Substitutions in a minibinder against an AraC-type sugar-binding domain

A phenylalanine stands out at this site: it lies on a target strand whose backbone can pair with a binder while its ring meets the binder's side chains. The target is an AraC-type arabinose-binding/dimerisation domain-containing protein from Lentilactobacillus, possibly just one domain of it. All structures and binding outcomes here are computed, and none is measured.

Target sequence: MLFSTFTLEKTLLYYKGGEFVAQGPWRHRRMYHKGDYEIILCIKGPIYLQINDQRYTLKPHEVLIVPPFTTFYGYQDSQDAVDFYWLHFFSQHKEDAFNSDEDEMTAEVKAKQNKKRKIFLPMYFKLHDYEEATIP

Starting minibinder: SRRTFDVDYYYWDQDDGKVKKQRATIIVDVKDGKPTRIRILFPNDGGSISRDAVYAALFVAILIALLVAAGENNKHSDH

Predicted starting complex, target first:
Amino acid sequence: MLFSTFTLEKTLLYYKGGEFVAQGPWRHRRMYHKGDYEIILCIKGPIYLQINDQRYTLKPHEVLIVPPFTTFYGYQDSQDAVDFYWLHFFSQHKEDAFNSDEDEMTAEVKAKQNKKRKIFLPMYFKLHDYEEATIP
Amino acid sequence: SRRTFDVDYYYWDQDDGKVKKQRATIIVDVKDGKPTRIRILFPNDGGSISRDAVYAALFVAILIALLVAAGENNKHSDH
């Protein structure tokens, strides 16, 4: 499983986001992320997305993180309704995005000279609905 | 709107000097295109929660809240 690395002491810069809706058949246009991240939440799908050499079938309630300096496109048409939320953002420093496991992540952190707070998010994961909780 | 997410992530635990896995439940309320409330719940399984795990969950929560707010605020936008 591929992970995206974030250093938490760095500021995120949001610059564009929204909701995309299409009726099938449809596939995502080809694009190249020139230093920005993208995060996508699928509302209706599936949506067939490729990041470099990795293919994903993004289903409702699933999230895909697209790291900078990657080619991104739809590898197959969605035949039915498509609906997803999307957000483009920058991290202030480039991070290598493709760590594979805990031991590799630990080794990478130890090899670097700074011991800043880091998070490793799966590039592809499911968000599970949970019962509403009331907080004032 | 309210959206609830369970997220599994990894974080660098500075005290233990290794990467650890954490699960959190993130609840995001969005109104008028802005996040109005964020709540983070951790599993109550008898362990204490590292400060590093809490900050990591907050980062994820903010990112998801911005994503949901953008989607609700900018309907049918060009991508």

That phenylalanine is the target's F120. The binder's first strand runs alongside it, the binder's helix covers a hydrophobic surface from L12 to L87, and its tail follows the target's strand around E19. Each variant is compared for predicted binding with the parent, the best design so far.

The first variant, Y10→W with E72→Q, scores above the starting design. On the binder's first strand, W10 keeps the tyrosine's packing on the target's F3, E102, M105 and F120 and its backbone pairing with F120. It also reaches P122 and hydrogen bonds to E102, as suits a larger ring with an NH donor. In the helix, Q72 largely gives up the glutamate's contact with target Y85. The tryptophan is the likelier cause, though neither change is tested alone. Both pass into the new parent.

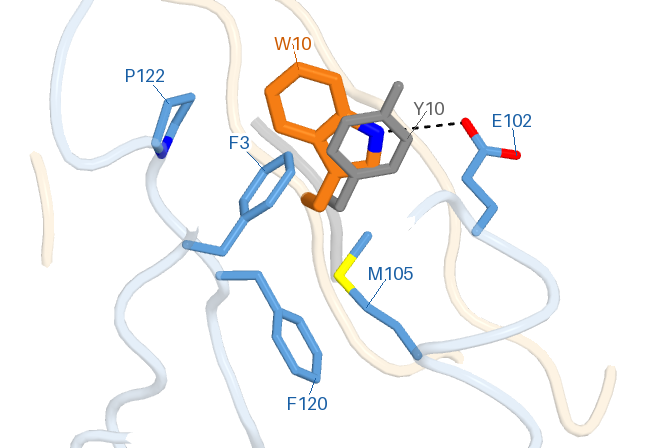
Y10→W, with the old side chain gray, the new one orange, and target residues F3, E102, M105, F120 and P122 blue. Only one of the repeated predictions is pictured each time, with dashes for its possible hydrogen bonds; the discussion ignores those that don't recur across predictions.

L41→F with L67→V scores level with the parent. On the binder's third strand, position 41 loses its contact with target I135. In the helix, V67 still meets the target's I39, Y85, W86 and L87, so a shorter aliphatic side chain seems sufficient there.

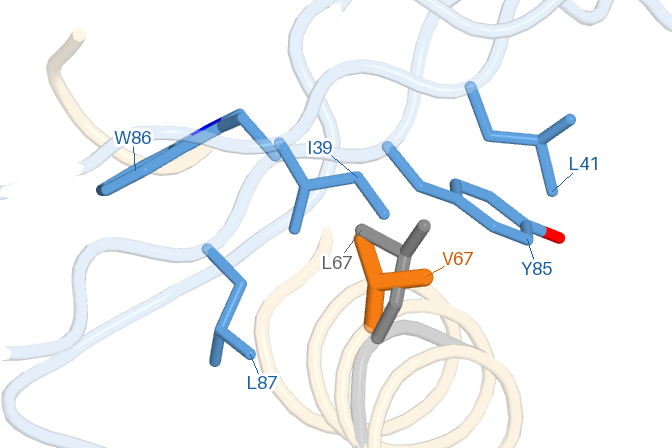
L67→V beside target I39, L41, Y85, W86 and L87.

Pairing T4→I with R51→E makes no clear difference. Near the start of the binder's first strand, I4 keeps the threonine's packing and backbone bond with target Y130. In the helix, E51 replaces a like-charge approach to target R117 with a salt bridge. The lack of benefit may reflect how weakly exposed charges interact in water.

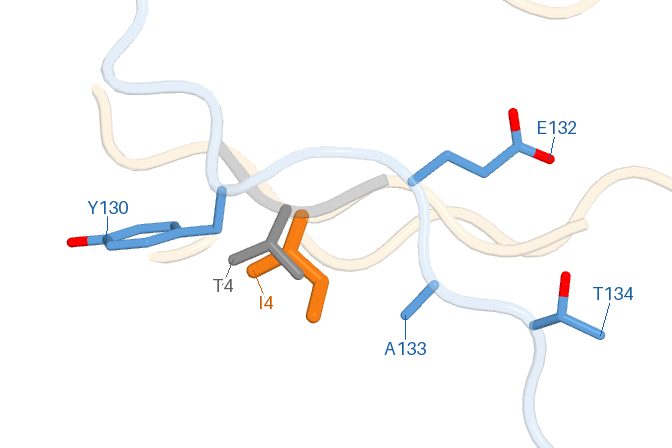
T4→I near target Y130, E132, A133 and T134.

With W10→I and V19→D, the design scores below the parent. I10 retains the target's F3 and F120 but loses E102, M105 and P122. On the binder's second strand, V19 packed against target M105 and F120 and made a backbone hydrogen bond to T106, whereas D19 only grazes F120. Backbone bonds to target H128 and Y130 also disappear. Shrinking the ring and putting a charge beside a hydrophobic patch could each contribute.

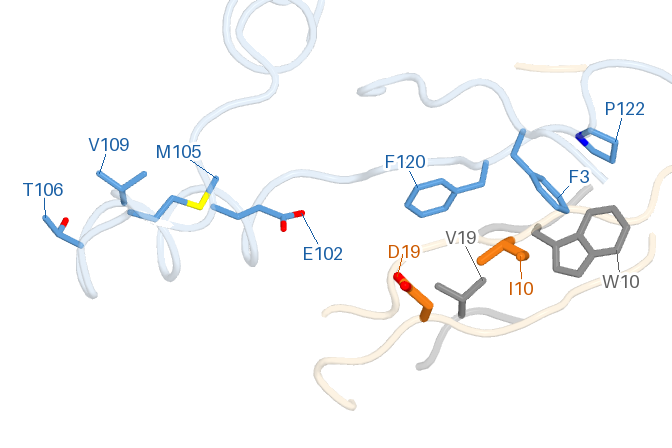
W10→I and V19→D among target F3, E102, M105, T106, F120 and P122.

T4→S and F59→W together leave the ranking unchanged. S4 still touches target Y130 but drops the backbone bond. In the helix, W59 covers the same target residues as the phenylalanine, F6, L8, L12 and I119, so the larger ring fits without finding new partners.

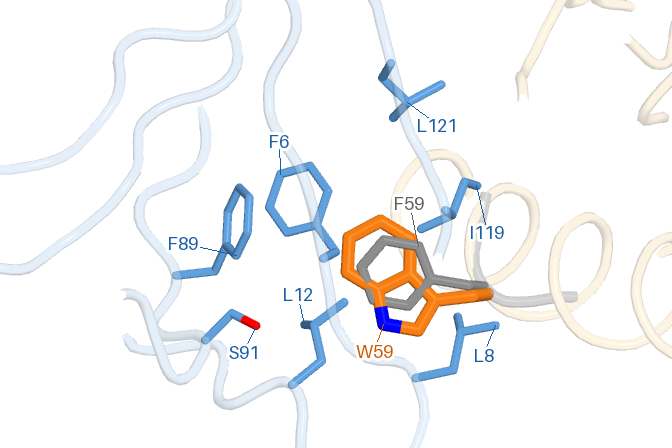
F59→W against target F6, L8, L12 and I119.

The variant carrying W12→F and F59→L scores below the parent. On the first strand, W12 spanned T106, V109 and K110 of a target helix. F12 reaches only V109, though its backbone still pairs with target K118. L59 keeps the phenylalanine's partners. The lost coverage points toward position 12, but a smaller side chain at 59 may also cost something.

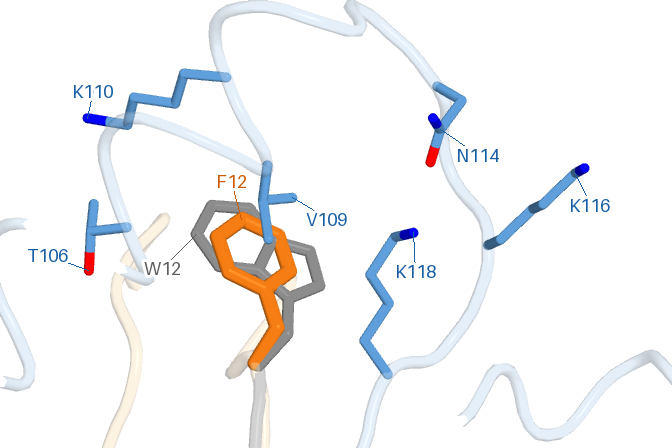
W12→F beside target T106, V109, K110 and K118.

Q14→M plus L67→I ends in a tie with the parent. In a binder loop, M14 rests against target K115, which the glutamine only brushed. I67 adds the target's I40 and L41 to the leucine's contacts, while the binder's L63 loses target I39 and its V60 loses I119. Gains and losses may cancel.

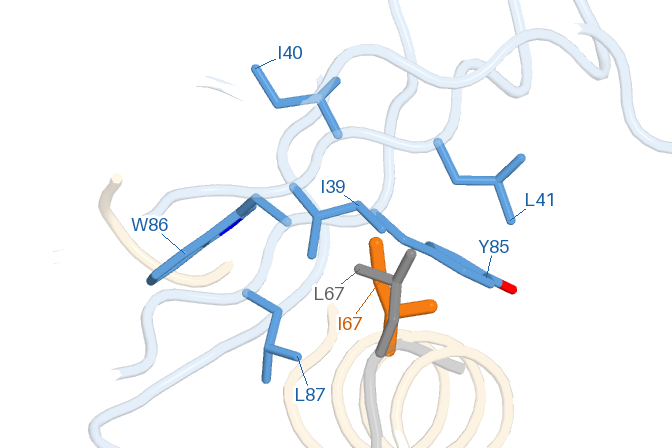
L67→I among target I39, I40, L41, Y85, W86 and L87.

Combining L67→F with D78→S gives a design that scores below the parent. F67 has the same partners as leucine, and in the tail S78 loses only a faint contact with target W86, so the direct contacts explain little. Elsewhere, the binder's V60 and I64 lose target I119 and L127. Since valine and isoleucine are tolerated at 67, a bulky ring there may unseat the helix.

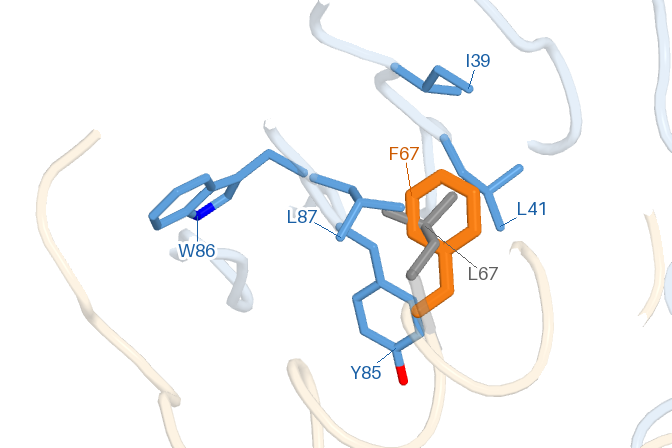
L67→F beside target I39, L41, Y85, W86 and L87.

T4→I with H76→N scores about the same as the parent. I4 keeps its hold on target Y130 and also reaches E132. In the tail, N76 loses the histidine's packing on target V21 but preserves the backbone bond to E19, which needs no particular side chain.

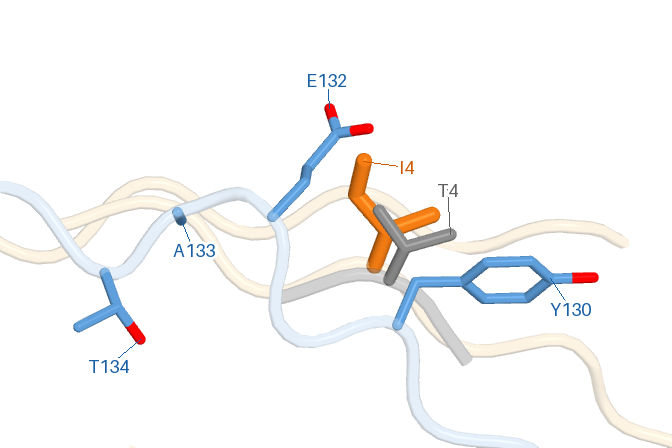
T4→I alongside target Y130 and E132.

Nothing much changes with L66→I and D78→E. The helix residue I66 keeps the leucine's contact with target L87 and adds Y14. E78, like the aspartate, hardly reaches target W86. Both swaps preserve the chemistry of their positions.

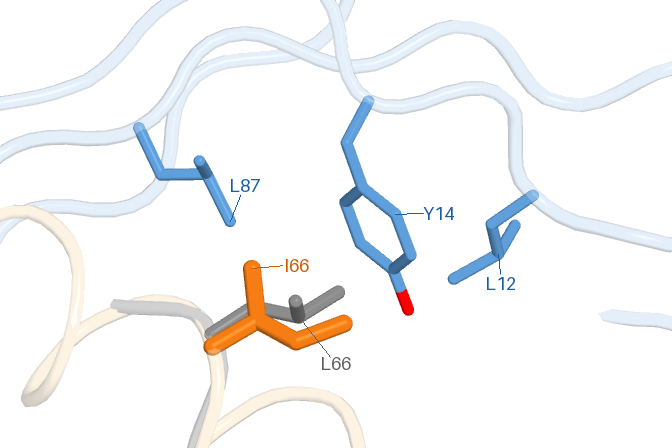
L66→I near target L12, Y14 and L87.

V60→L together with G71→A scores above the parent. Both lie in the binder's helix. The parent's V60 meets target I119, and the longer L60 reaches L121 as well. A71 sets a methyl group against target Y85, which glycine scarcely touched, and alanine also favors a helix more than glycine does. Elsewhere, the binder's R3 regains a hydrogen bond to Y85 and its V7 regains target F125. Snugger packing is a plausible reason, although the credit cannot be divided. This variant becomes the parent.

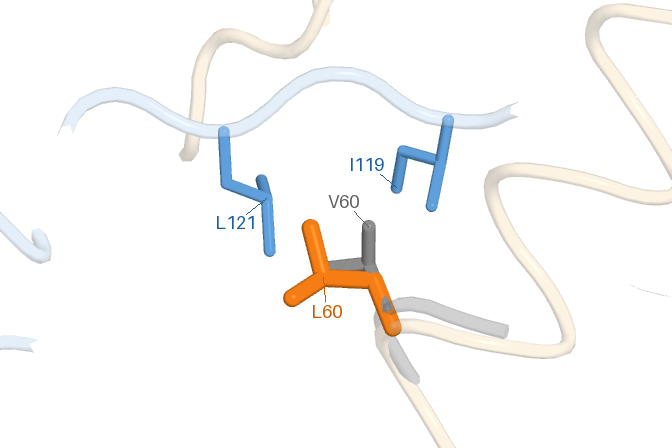
V60→L against target I119 and L121.

V7→T and G17→E score on a par with this parent. On the first strand, the more polar T7 loosens the valine's packing on target F125 and L127. On the second, E17 forms a salt bridge with target K110, where glycine offered a backbone hydrogen bond. One change may offset the other.

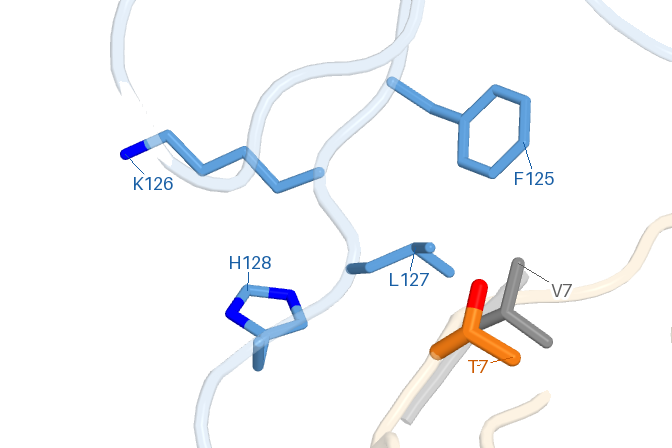
V7→T beside target F125, L127 and H128.

On the new parent, T4→I with R51→E again scores level. I4 packs on target Y130, this time without the backbone bond, and E51 once more pairs with target R117. In neither background does that salt bridge come with a predicted gain.

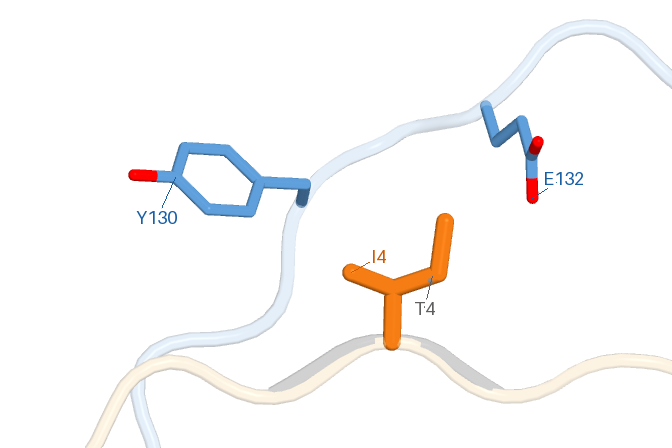
T4→I next to target Y130 and E132.

Joining T4→I to Y9→F also leaves the ranking where it is. I4 trades target Y130 for E132. Farther along the first strand, F9 packs on target I119 as the tyrosine did, suggesting that the hydroxyl is dispensable.

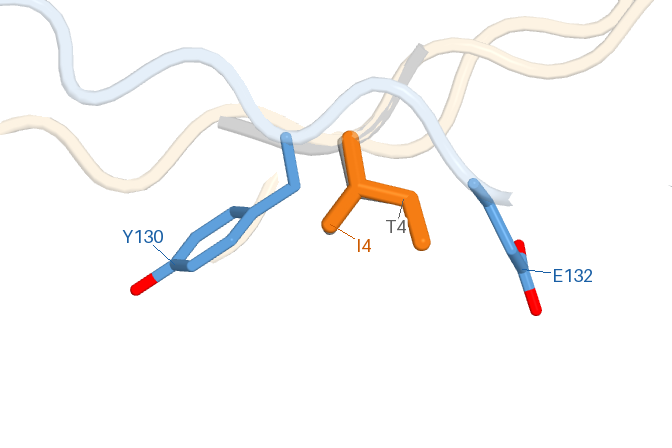
T4→I shown with target Y130 and E132.

L63→Y with A71→V scores far below the parent. In the helix, Y63 keeps the leucine's contacts with target I39 and F89 and adds L12 and L121, while V71 stays on Y85. However, the binder's L60 loses target I119, its I64 loses L127, and its R3 loses the hydrogen bond to Y85. Tyrosine may crowd the hydrophobic surface and bury a hydroxyl, and branched valine may fit poorly where alanine sat. Either could shift the helix, so more contacts at one position need not mean a better fit.

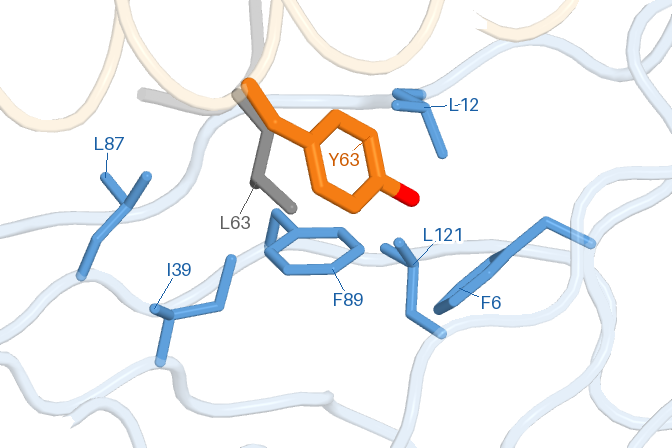
L63→Y among target L12, I39, F89 and L121.

L63→I with H79→M scores neither above nor below the parent. I63 exchanges target I39 and F89 for L12. At the tip of the tail, M79 keeps the histidine's contacts with target H28 and F84, adds F20, W26 and W86, and makes a backbone hydrogen bond to H88. A richer tail contact may be balancing looser helix packing.

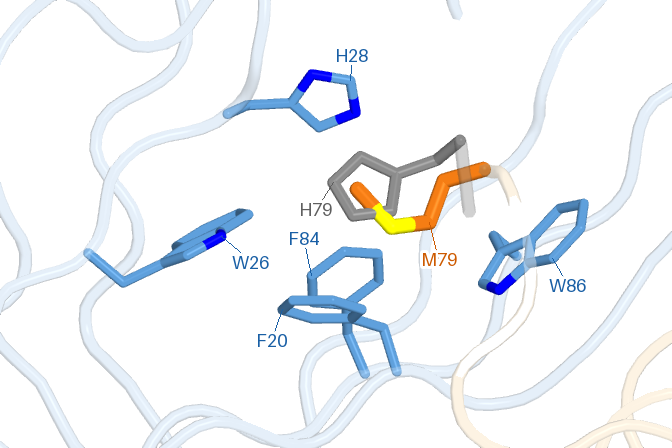
H79→M among target F20, W26, H28, F84 and W86.

The best design overall carries Y10→W, V60→L, G71→A and E72→Q. It scores above the starting design, and its interface is modelled with confidence.

Final sequence: SRRTFDVDYWYWDQDDGKVKKQRATIIVDVKDGKPTRIRILFPNDGGSISRDAVYAALFLAILIALLVAAAQNNKHSDH

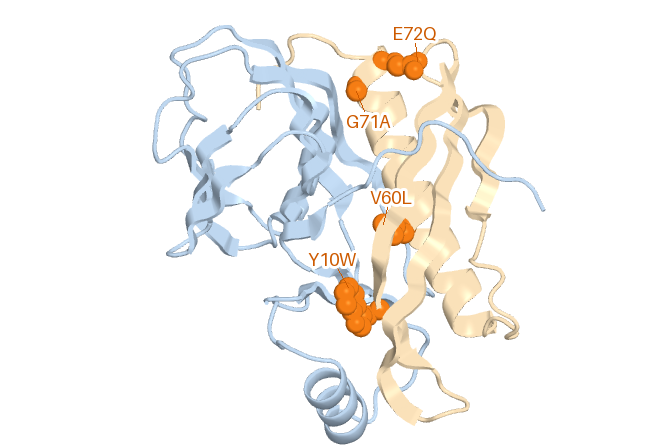
The final complex, with the target pale blue, the binder pale orange, and side chains that differ from the start as orange spheres.

The predictions favor a binder whose first strand pairs with the target's K118 and F120 and carries large aromatic side chains. Tryptophan at binder position 10 covers the patch around F120 and bonds to E102, tryptophan at 12 lies across the target helix near V109, and valine at 19 packs beside M105. Along the binder's helix, they favor an aromatic ring at 59, leucine at 60 against target I119 and L121, aliphatic residues at 63 and 67, and alanine at 71 against target Y85. Binder positions 4, 51 and 76 appear permissive, and added salt bridges bring no evident gain.

The changes to avoid, each seen only as part of a pair, are smaller side chains at binder positions 10 and 12, a charge at 19, aromatic rings at 63 and 67, and possibly leucine at 59 or valine at 71. In these models, the target favors broad rings on the binder's strand and closely fitted hydrophobic side chains on its helix.